The site on this target, an anti-anti-sigma regulatory factor from Rhizorhapis, posed a problem of mixed chemistry. Its helices presented leucines and alanines among small polar residues and charges of both signs. A binder had to cover greasy surface without burying polar groups that lacked a partner.

Target sequence: MKTINLPDVIDRTVATGLALELSDALGGNDGLIINAAKVRQIGQCGLQLLVSAALTSVRREQSFAIAEPSDAFAGAVRIAGLQRHLSGHAVQAL

Starting binder, a 121-residue nanobody: DVQLQESGGGSVQAGGSLTLSCTASGLIDNIYIMGWYRQAPGKERELIATIDDDGETLYKDSVQGRFIITRDNTGDNTKSTVTLQMNRLKPEDTAVYYCNTLDLDTLEKTWGQGTRVTVSS

Structure prediction before any mutation:
Amino acid sequence: MKTINLPDVIDRTVATGLALELSDALGGNDGLIINAAKVRQIGQCGLQLLVSAALTSVRREQSFAIAEPSDAFAGAVRIAGLQRHLSGHAVQAL
Amino acid sequence: DVQLQESGGGSVQAGGSLTLSCTASGLIDNIYIMGWYRQAPGKERELIATIDDDGETLYKDSVQGRFIITRDNTGDNTKSTVTLQMNRLKPEDTAVYYCNTLDLDTLEKTWGQGTRVTVSS
């Protein structure tokens, strides 16, 4: 299990680092936990990267979970209509 | 598929400069990040520099100010080219340098074959 702790603001300035960190964690084949407790603001680029990670985890039959989502994170996911991918604590394998 | 072709490696004395080039071809529409990693003998492959599709760059601290990554936008939609200008080279920069791409939809990496850089004191 690898855990990635999201920073409080996820915008384009941190997106490259997040993408690289997600890619490295996915390559480890150990399952992935995204801790979203600190998130105050997350933009479309950050949400897209998390969806990419979630879908790739499903394809690889690896666990993926969002842990401790802040109200701001959960609200951003809801507004974007991404609850199917980014709600709850685990993404089922297909 | 994405195919990567690297060039520009070689031998140089400390203090010298080299320019590495990498061209991605094939199914390049989803390339988010292009970058350079290096691997010295007996060490893990390490990130050196990246550039994303908006031109945002990221550098390893030890190369900041000496290495410059750029992306060529000269209008050929079938290819994407990145260069790494390496200045004030040091013996510790000796390694095999690998170009890579990161796919936005999958977050999977594609790797080049590597090009050797040797910096003698």
């Amino acid at each position: 299990m690898k855990t990635i702790n999201l920073p409080d603001v996820i915008d384009r300035t941190v997106a490259t680092g997040l993408a690289l960190e997600l890619s490295d964690a996915l390559g480890g084949n150990d399952g992935l936990i995204i801790n979203a407790a600190k998130v105050r603001q997350i933009g479309q680029c950050g949400l897209q990267l998390l969806v990419s990670a979630a879908l790739t985890s499903v394809r690889r039959e690896q666990s993926f979970a969002i842990a401790e989502p802040s109200d701001a994170f959960a609200g951003a996911v809801r507004i974007a209509g991404l609850q199917r991918h980014l709600s709850g604590h685990a993404v089922q394998a297909l | 598929d994405v195919q990567l072709q690297e060039s520009g490696g070689g031998s140089v004395q400390a203090g010298g400069s080299l320019t590495l080039s990498c061209t991605a071809s094939g199914l390049i529409d989803n390339i988010y990040i292009m970058g350079w990693y290096r691997q010295a003998p007996g060490k893990e492959r390490e990130l050196i520099a990246t550039i994303d599709d908006d031109g945002e760059t990221l550098y390893k601290d030890s190369v900041q100010g000496r290495f410059i990554i750029t992306r060529d936008n000269t209008g050929d939609n079938t290819k994407s080219t990145v260069t790494l200008q390496m200045n004030r080279l040091k013996p510790e920069d000796t390694a095999v340098y690998y170009c890579n791409t990161l796919d936005l939809d999958t977050l999977e990496k594609t790797w080049g074959q590597g090009t050797r850089v040797t910096v003698s004191s």

All structures and outcomes here were computed, and none was tested by experiment. Numbering runs sequentially along each chain, not by an antibody scheme.

In the starting model, the binder's CDR1 loop rested I33 on target T16, while CDR2 offered D53 and D54 to target R12. CDR3 laid L102 and L107 against the helices, made backbone hydrogen bonds, and paired E108 with target R60 and K109 with target D24. Each step made substitutions in the baseline, the best binder up to that point.

## Step 1: Position 58 in CDR2

The L58I variant was predicted to bind the target about as well as the start. Leucine had only grazed target T16 and L20, whereas isoleucine packed against T16. Exchanging these hydrophobic isomers apparently mattered little here, and the baseline stood.

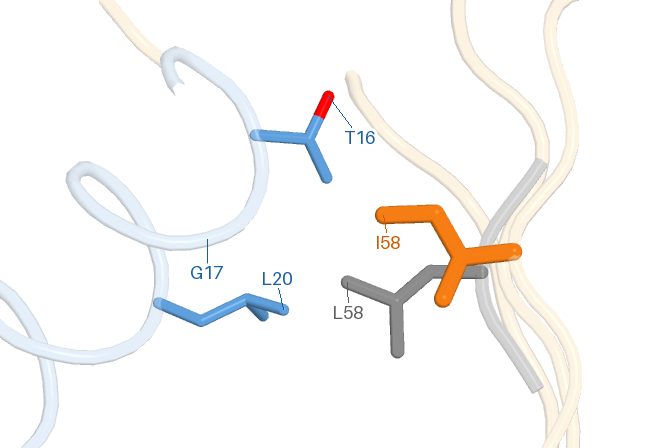
L58I near target T16, G17 and L20, with the old side chain in gray, the new one in orange and target residues in blue. The close-ups each come from a single predicted structure, whose polar contacts are dashed; the text follows the consensus of the predictions, so the two can differ.

## Step 2: Position 33 in CDR1

With I33V, the modelled complex seemed just as tightly bound. Valine, one carbon smaller, only brushed the target T16 that isoleucine had packed against, suggesting that this contact contributed little. The baseline kept I33.

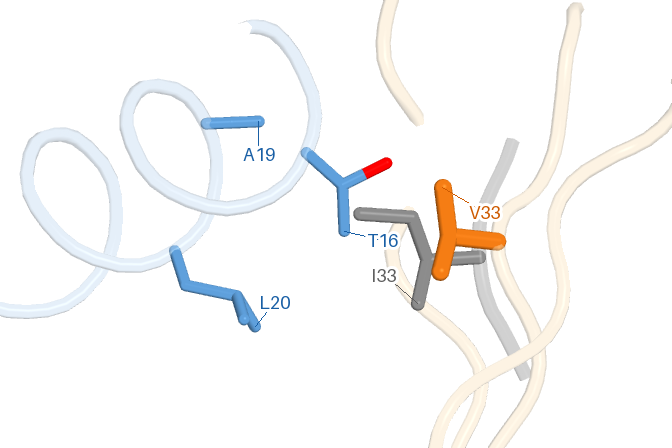
I33V beside target T16, A19 and L20.

## Step 3: Position 108 in CDR3

E108W amounted to a large downgrade in predicted binding. Glutamate had formed a salt bridge with target R60, which the neutral tryptophan scarcely reached. Binder K109 gained packing on target S23, but binder D53 lost its bridge to target R12. Removing charge pairing probably explained the decline, and E108 stayed.

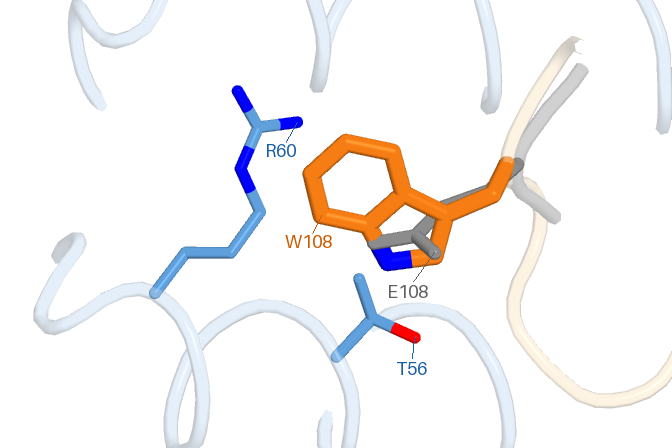
E108W with target T56 and R60.

## Step 4: Position 56 in CDR2

In the E56T variant, the predicted interaction was weakened. Neither side chain touched the target steadily, and binder L58 and L102 actually gained packing, so the contacts did not explain the result. Longer-range attraction between glutamate and target R12 was one possibility. E56 was retained.

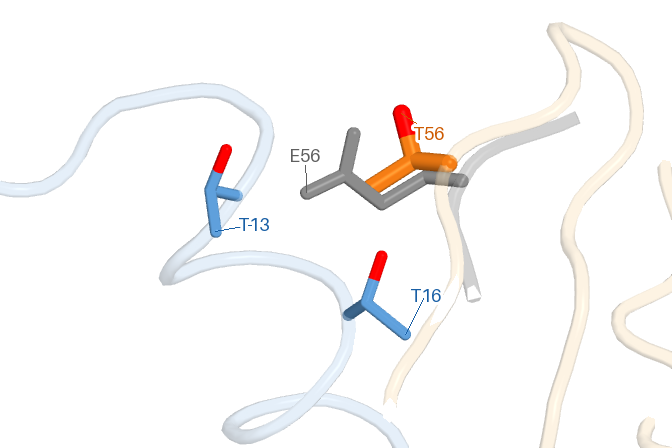
E56T near target T13 and T16.

## Step 5: Position 33 in CDR1

With I33L, the target was expected to be held more tightly. Isoleucine had packed on target T16, and leucine reached both T16 and L20. Binder L58 also settled against T16, although binder L102 eased off target A19. Leucine branches farther from the backbone than isoleucine or valine, which plausibly helped it meet hydrophobic L20. I33L entered the baseline.

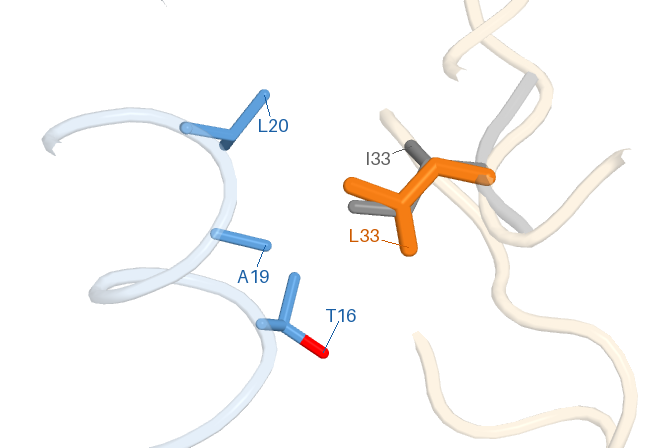
I33L beside target T16, A19 and L20.

## Step 6: Positions 103 and 109 in CDR3

According to the model, D103N+K109A probably lowered affinity sharply. Position 103 had no steady contact in either form, while alanine at 109 gave up lysine's salt bridge to target D24. That loss was the likelier cause, though the substitutions were not tested apart. Both were discarded.

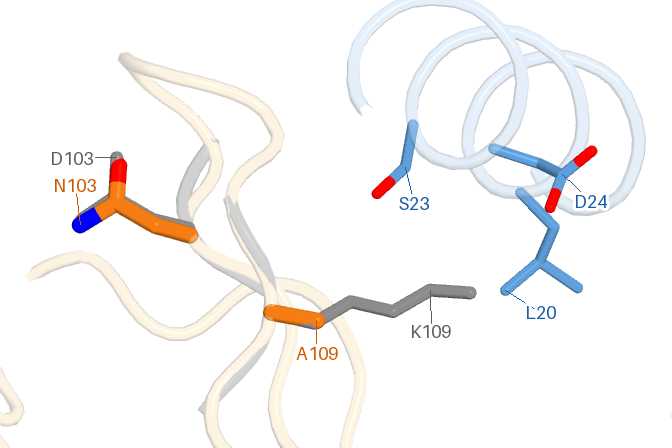
D103N+K109A with target L20, S23 and D24.

## Step 7: Position 106 in CDR3

The T106I variant was predicted to bind far worse. The backbone hydrogen bond to target T56 disappeared, and isoleucine merely skimmed target L26, T56, R59 and R60. A side chain can affect a backbone bond by shifting its loop, as the bulkier isoleucine may have done. The baseline kept threonine.

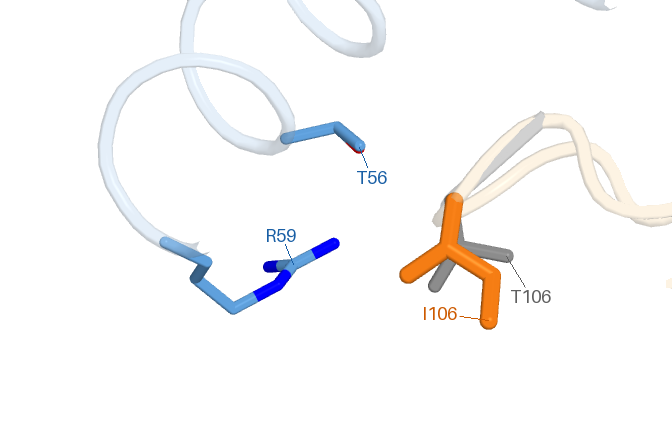
T106I next to target T56 and R59.

## Step 8: Position 50 in CDR2

With T50R, the computed complex seemed more loosely bound. Threonine had hardly met target T16 and L20, whereas arginine packed on both and hydrogen-bonded to T16. Other contacts shifted, with binder L58 losing its packing on T16. Placing a large, charged group against L20 may have cost more than the new contacts returned, and T50 remained.

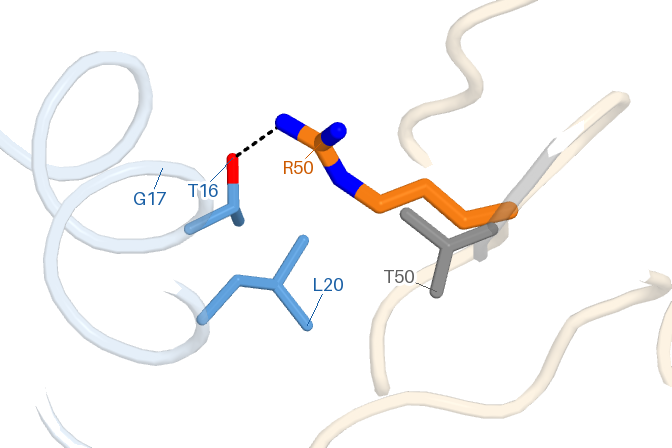
T50R facing target T16, G17 and L20.

## Step 9: Positions 53 and 54 in CDR2

D53Y+D54E was a major setback for predicted binding. Tyrosine at 53 lost the salt bridge to target R12 and found no steady replacement, while glutamate at 54 kept both its bridge and its packing there. Binder Y32 also came away from target A19 and L49, and binder L104 from target Q48. The contacts cast suspicion on D53Y without isolating it, and the pair was rejected.

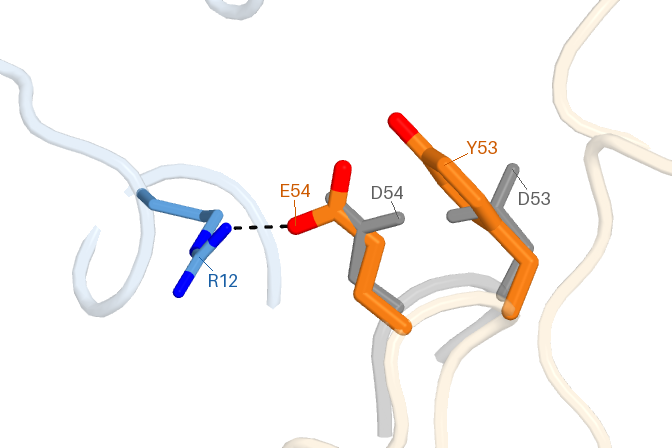
D53Y+D54E around target R12.

## Step 10: Positions 105 and 107 in CDR3

In the D105N+L107F variant, the modelled interaction was greatly weakened. Phenylalanine kept leucine's contacts with target L22, S23, L26, S52 and A53, and added L49. Position 105, previously in light contact, gained backbone hydrogen bonds to target T56 and R59, but binder T106 lost its own bond to T56. The larger ring may have displaced the loop, though either substitution could have been responsible. Neither was kept.

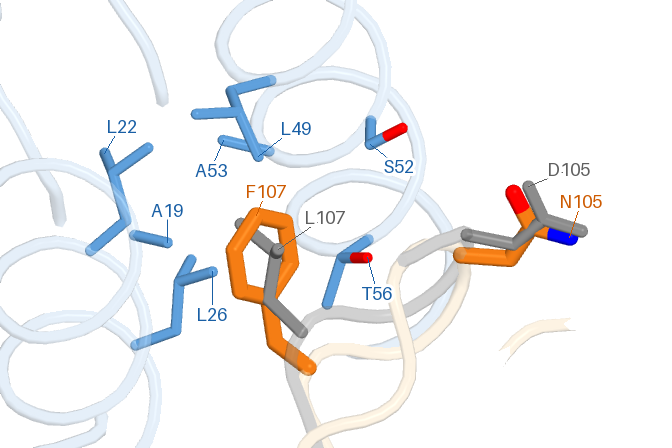
D105N+L107F among target A19, L22, L26, L49, S52, A53 and T56.

## Step 11: Position 102 in CDR3

With L102F, the target was expected to be held much more weakly. Leucine had lain lightly against target A19, L20 and S23, and phenylalanine packed on all of them. Further contacts appeared elsewhere, while binder E108 lost packing on target R60. These changes did not explain so large a decline, although the rigid ring may have strained the fit. L102 stayed.

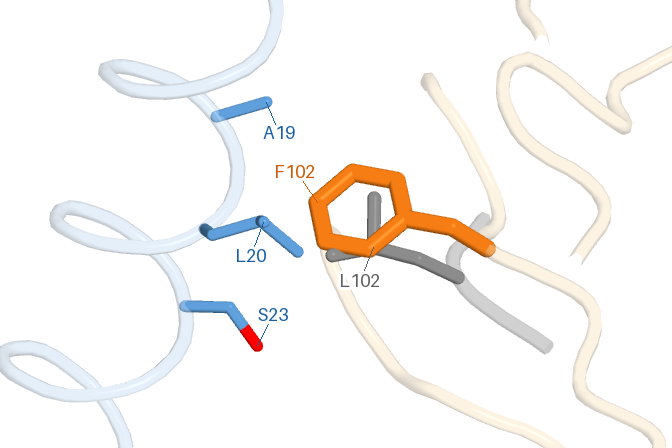
L102F against target A19, L20 and S23.

## Step 12: Position 58 in CDR2

In the calculations, L58K probably lowered affinity. Lysine preserved the packing on target T16 and added a hydrogen bond to the backbone of target T13. Since isoleucine had been tolerated, the likely cost lay in drawing a charged amine partly out of water without an acidic partner. The baseline kept L58.

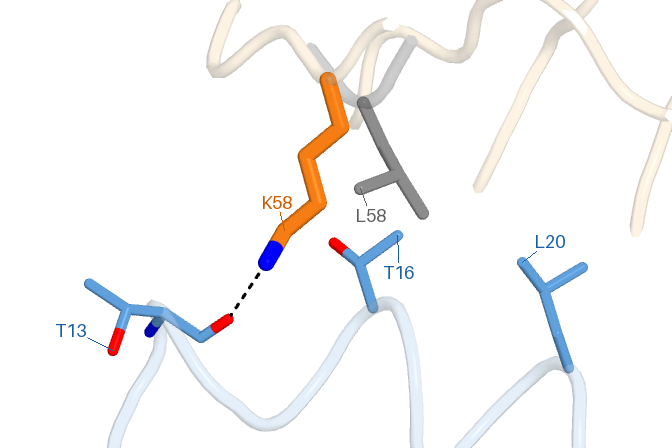
L58K near target T13, T16 and L20.

## Step 13: Position 104 in CDR3

The L104R variant was predicted to bind about equally well. Arginine, like leucine, packed on target Q48 and kept the backbone hydrogen bond to target S52. Its hydrocarbon stem could presumably stand in for leucine while its charge stayed in water. The baseline was unchanged.

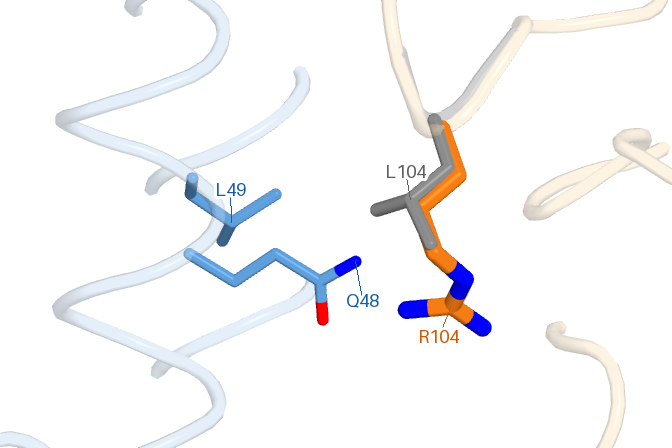
L104R beside target Q48 and L49.

## Step 14: Position 106 in CDR3

With T106L, the predicted complex seemed less tightly bound. Leucine kept the backbone hydrogen bond to target T56 and added packing on T56 and R59, while binder E108 lost packing on target R60. The decline was milder than with isoleucine, consistent with the surviving bond. Both results suggested that this polar spot suited small threonine better than a larger hydrophobe, and T106 remained.

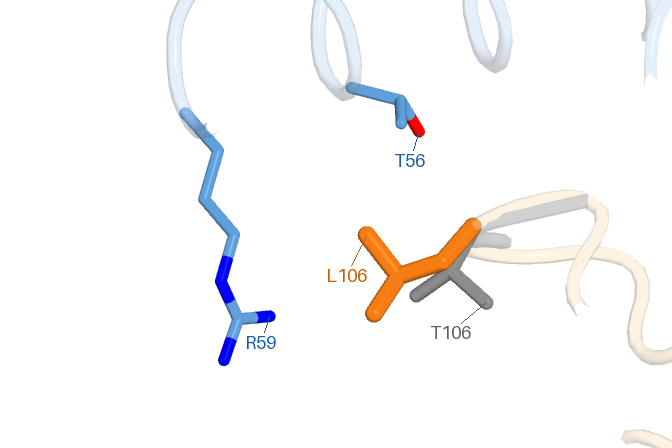
T106L next to target T56 and R59.

## Step 15: Position 105 in CDR3

D105Q proved neutral for predicted binding. Both side chains made only glancing contact with target S52 and T56. The negative charge thus appeared dispensable, which pointed indirectly toward L107F as the trouble in step 10. D105 stayed in the baseline.

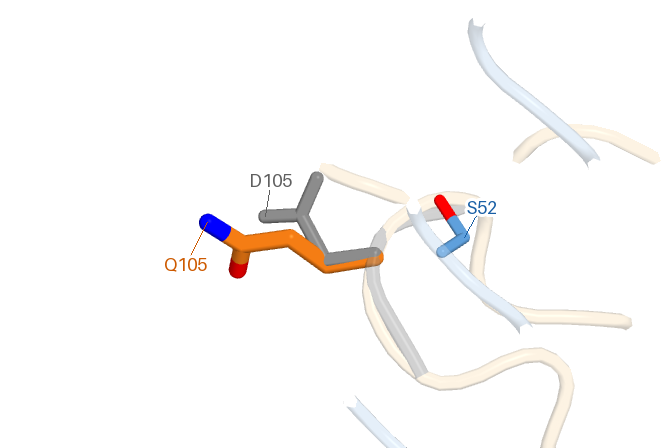
D105Q near target S52.

## Step 16: Positions 52 and 54 in CDR2

In the D52A+D54E variant, the computed interaction was strengthened. Both aspartates had formed salt bridges with target R12. Afterward, alanine only brushed target T16, and glutamate packed on R12 without a bridge. Binder Y32 gained packing on target C45 and binder L102 on target A19, while binder L33 and L58 loosened from T16.

The contacts offered no simple explanation. Thinning a crowded cluster of acids may have eased repulsion within the loop, with binder E56 pairing with R12 in the resulting model. Neither substitution could be credited alone, and both entered the baseline.

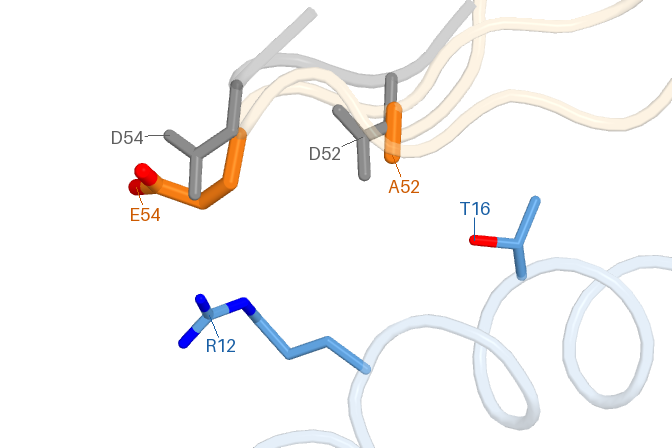
D52A+D54E with target R12 and T16.

## Step 17: Positions 54 and 58 in CDR2

With E54D+L58K, the target was expected to be held far more weakly. Aspartate restored a salt bridge to target R12, but binder E56 lost its packing there. Lysine replaced leucine's light contacts with packing on target T16 and a hydrogen bond to the backbone of target T13. L58K had already hurt on its own, so it probably contributed, while the share of E54D remained unknown. Both were dropped.

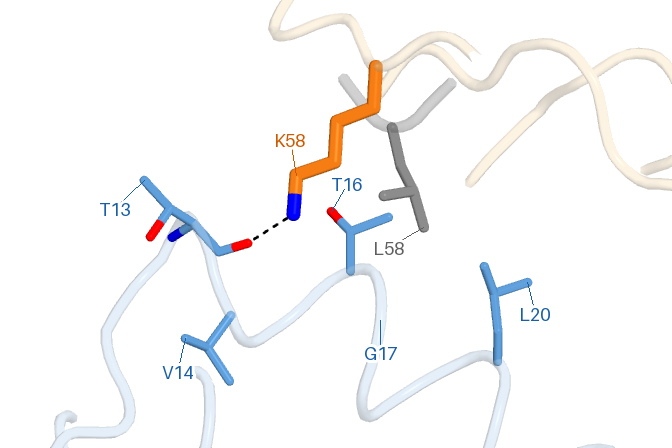
L58K among target T13, V14, T16, G17 and L20.

## The resulting design

The best design carried I33L+D52A+D54E. It was predicted to bind far better than the start, with a confidently modelled interface.

Final sequence: DVQLQESGGGSVQAGGSLTLSCTASGLIDNIYLMGWYRQAPGKERELIATIADEGETLYKDSVQGRFIITRDNTGDNTKSTVTLQMNRLKPEDTAVYYCNTLDLDTLEKTWGQGTRVTVSS

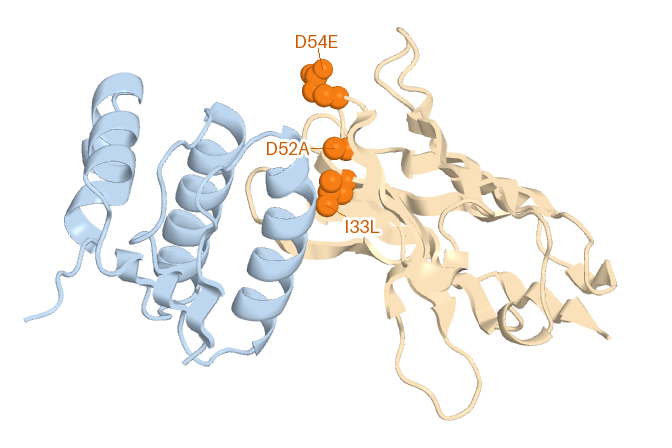
The whole final complex, with the target in pale blue, the binder in pale orange and side chains that differ from the start as orange spheres.

## What the target asked of a binder

The predictions favored a hydrophobic center: binder L33 on target L20, L102 on target A19 and L20, Y32 on target A19, C45 and L49, and L107 among target L22, L26 and A53. Backbone hydrogen bonds tied binder positions 104, 106 and 107 to target S52, T56 and S23, respectively. Small, polar threonine was preferred at 106, whereas 104 accepted arginine and 105 accepted glutamine.

Around that center, the models favored complementary charges: binder E108 for target R60, K109 for target D24, and E56 for target R12, accompanied by A52 and E54. They disfavored variants that removed those charges or the acid at 53, put positive side chains at 50 or 58, enlarged 106 with a hydrophobe, or introduced phenylalanine at 102 and possibly 107. Extra contacts often accompanied weaker predicted binding, so the size and charge of a side chain were better guides than how much it touched.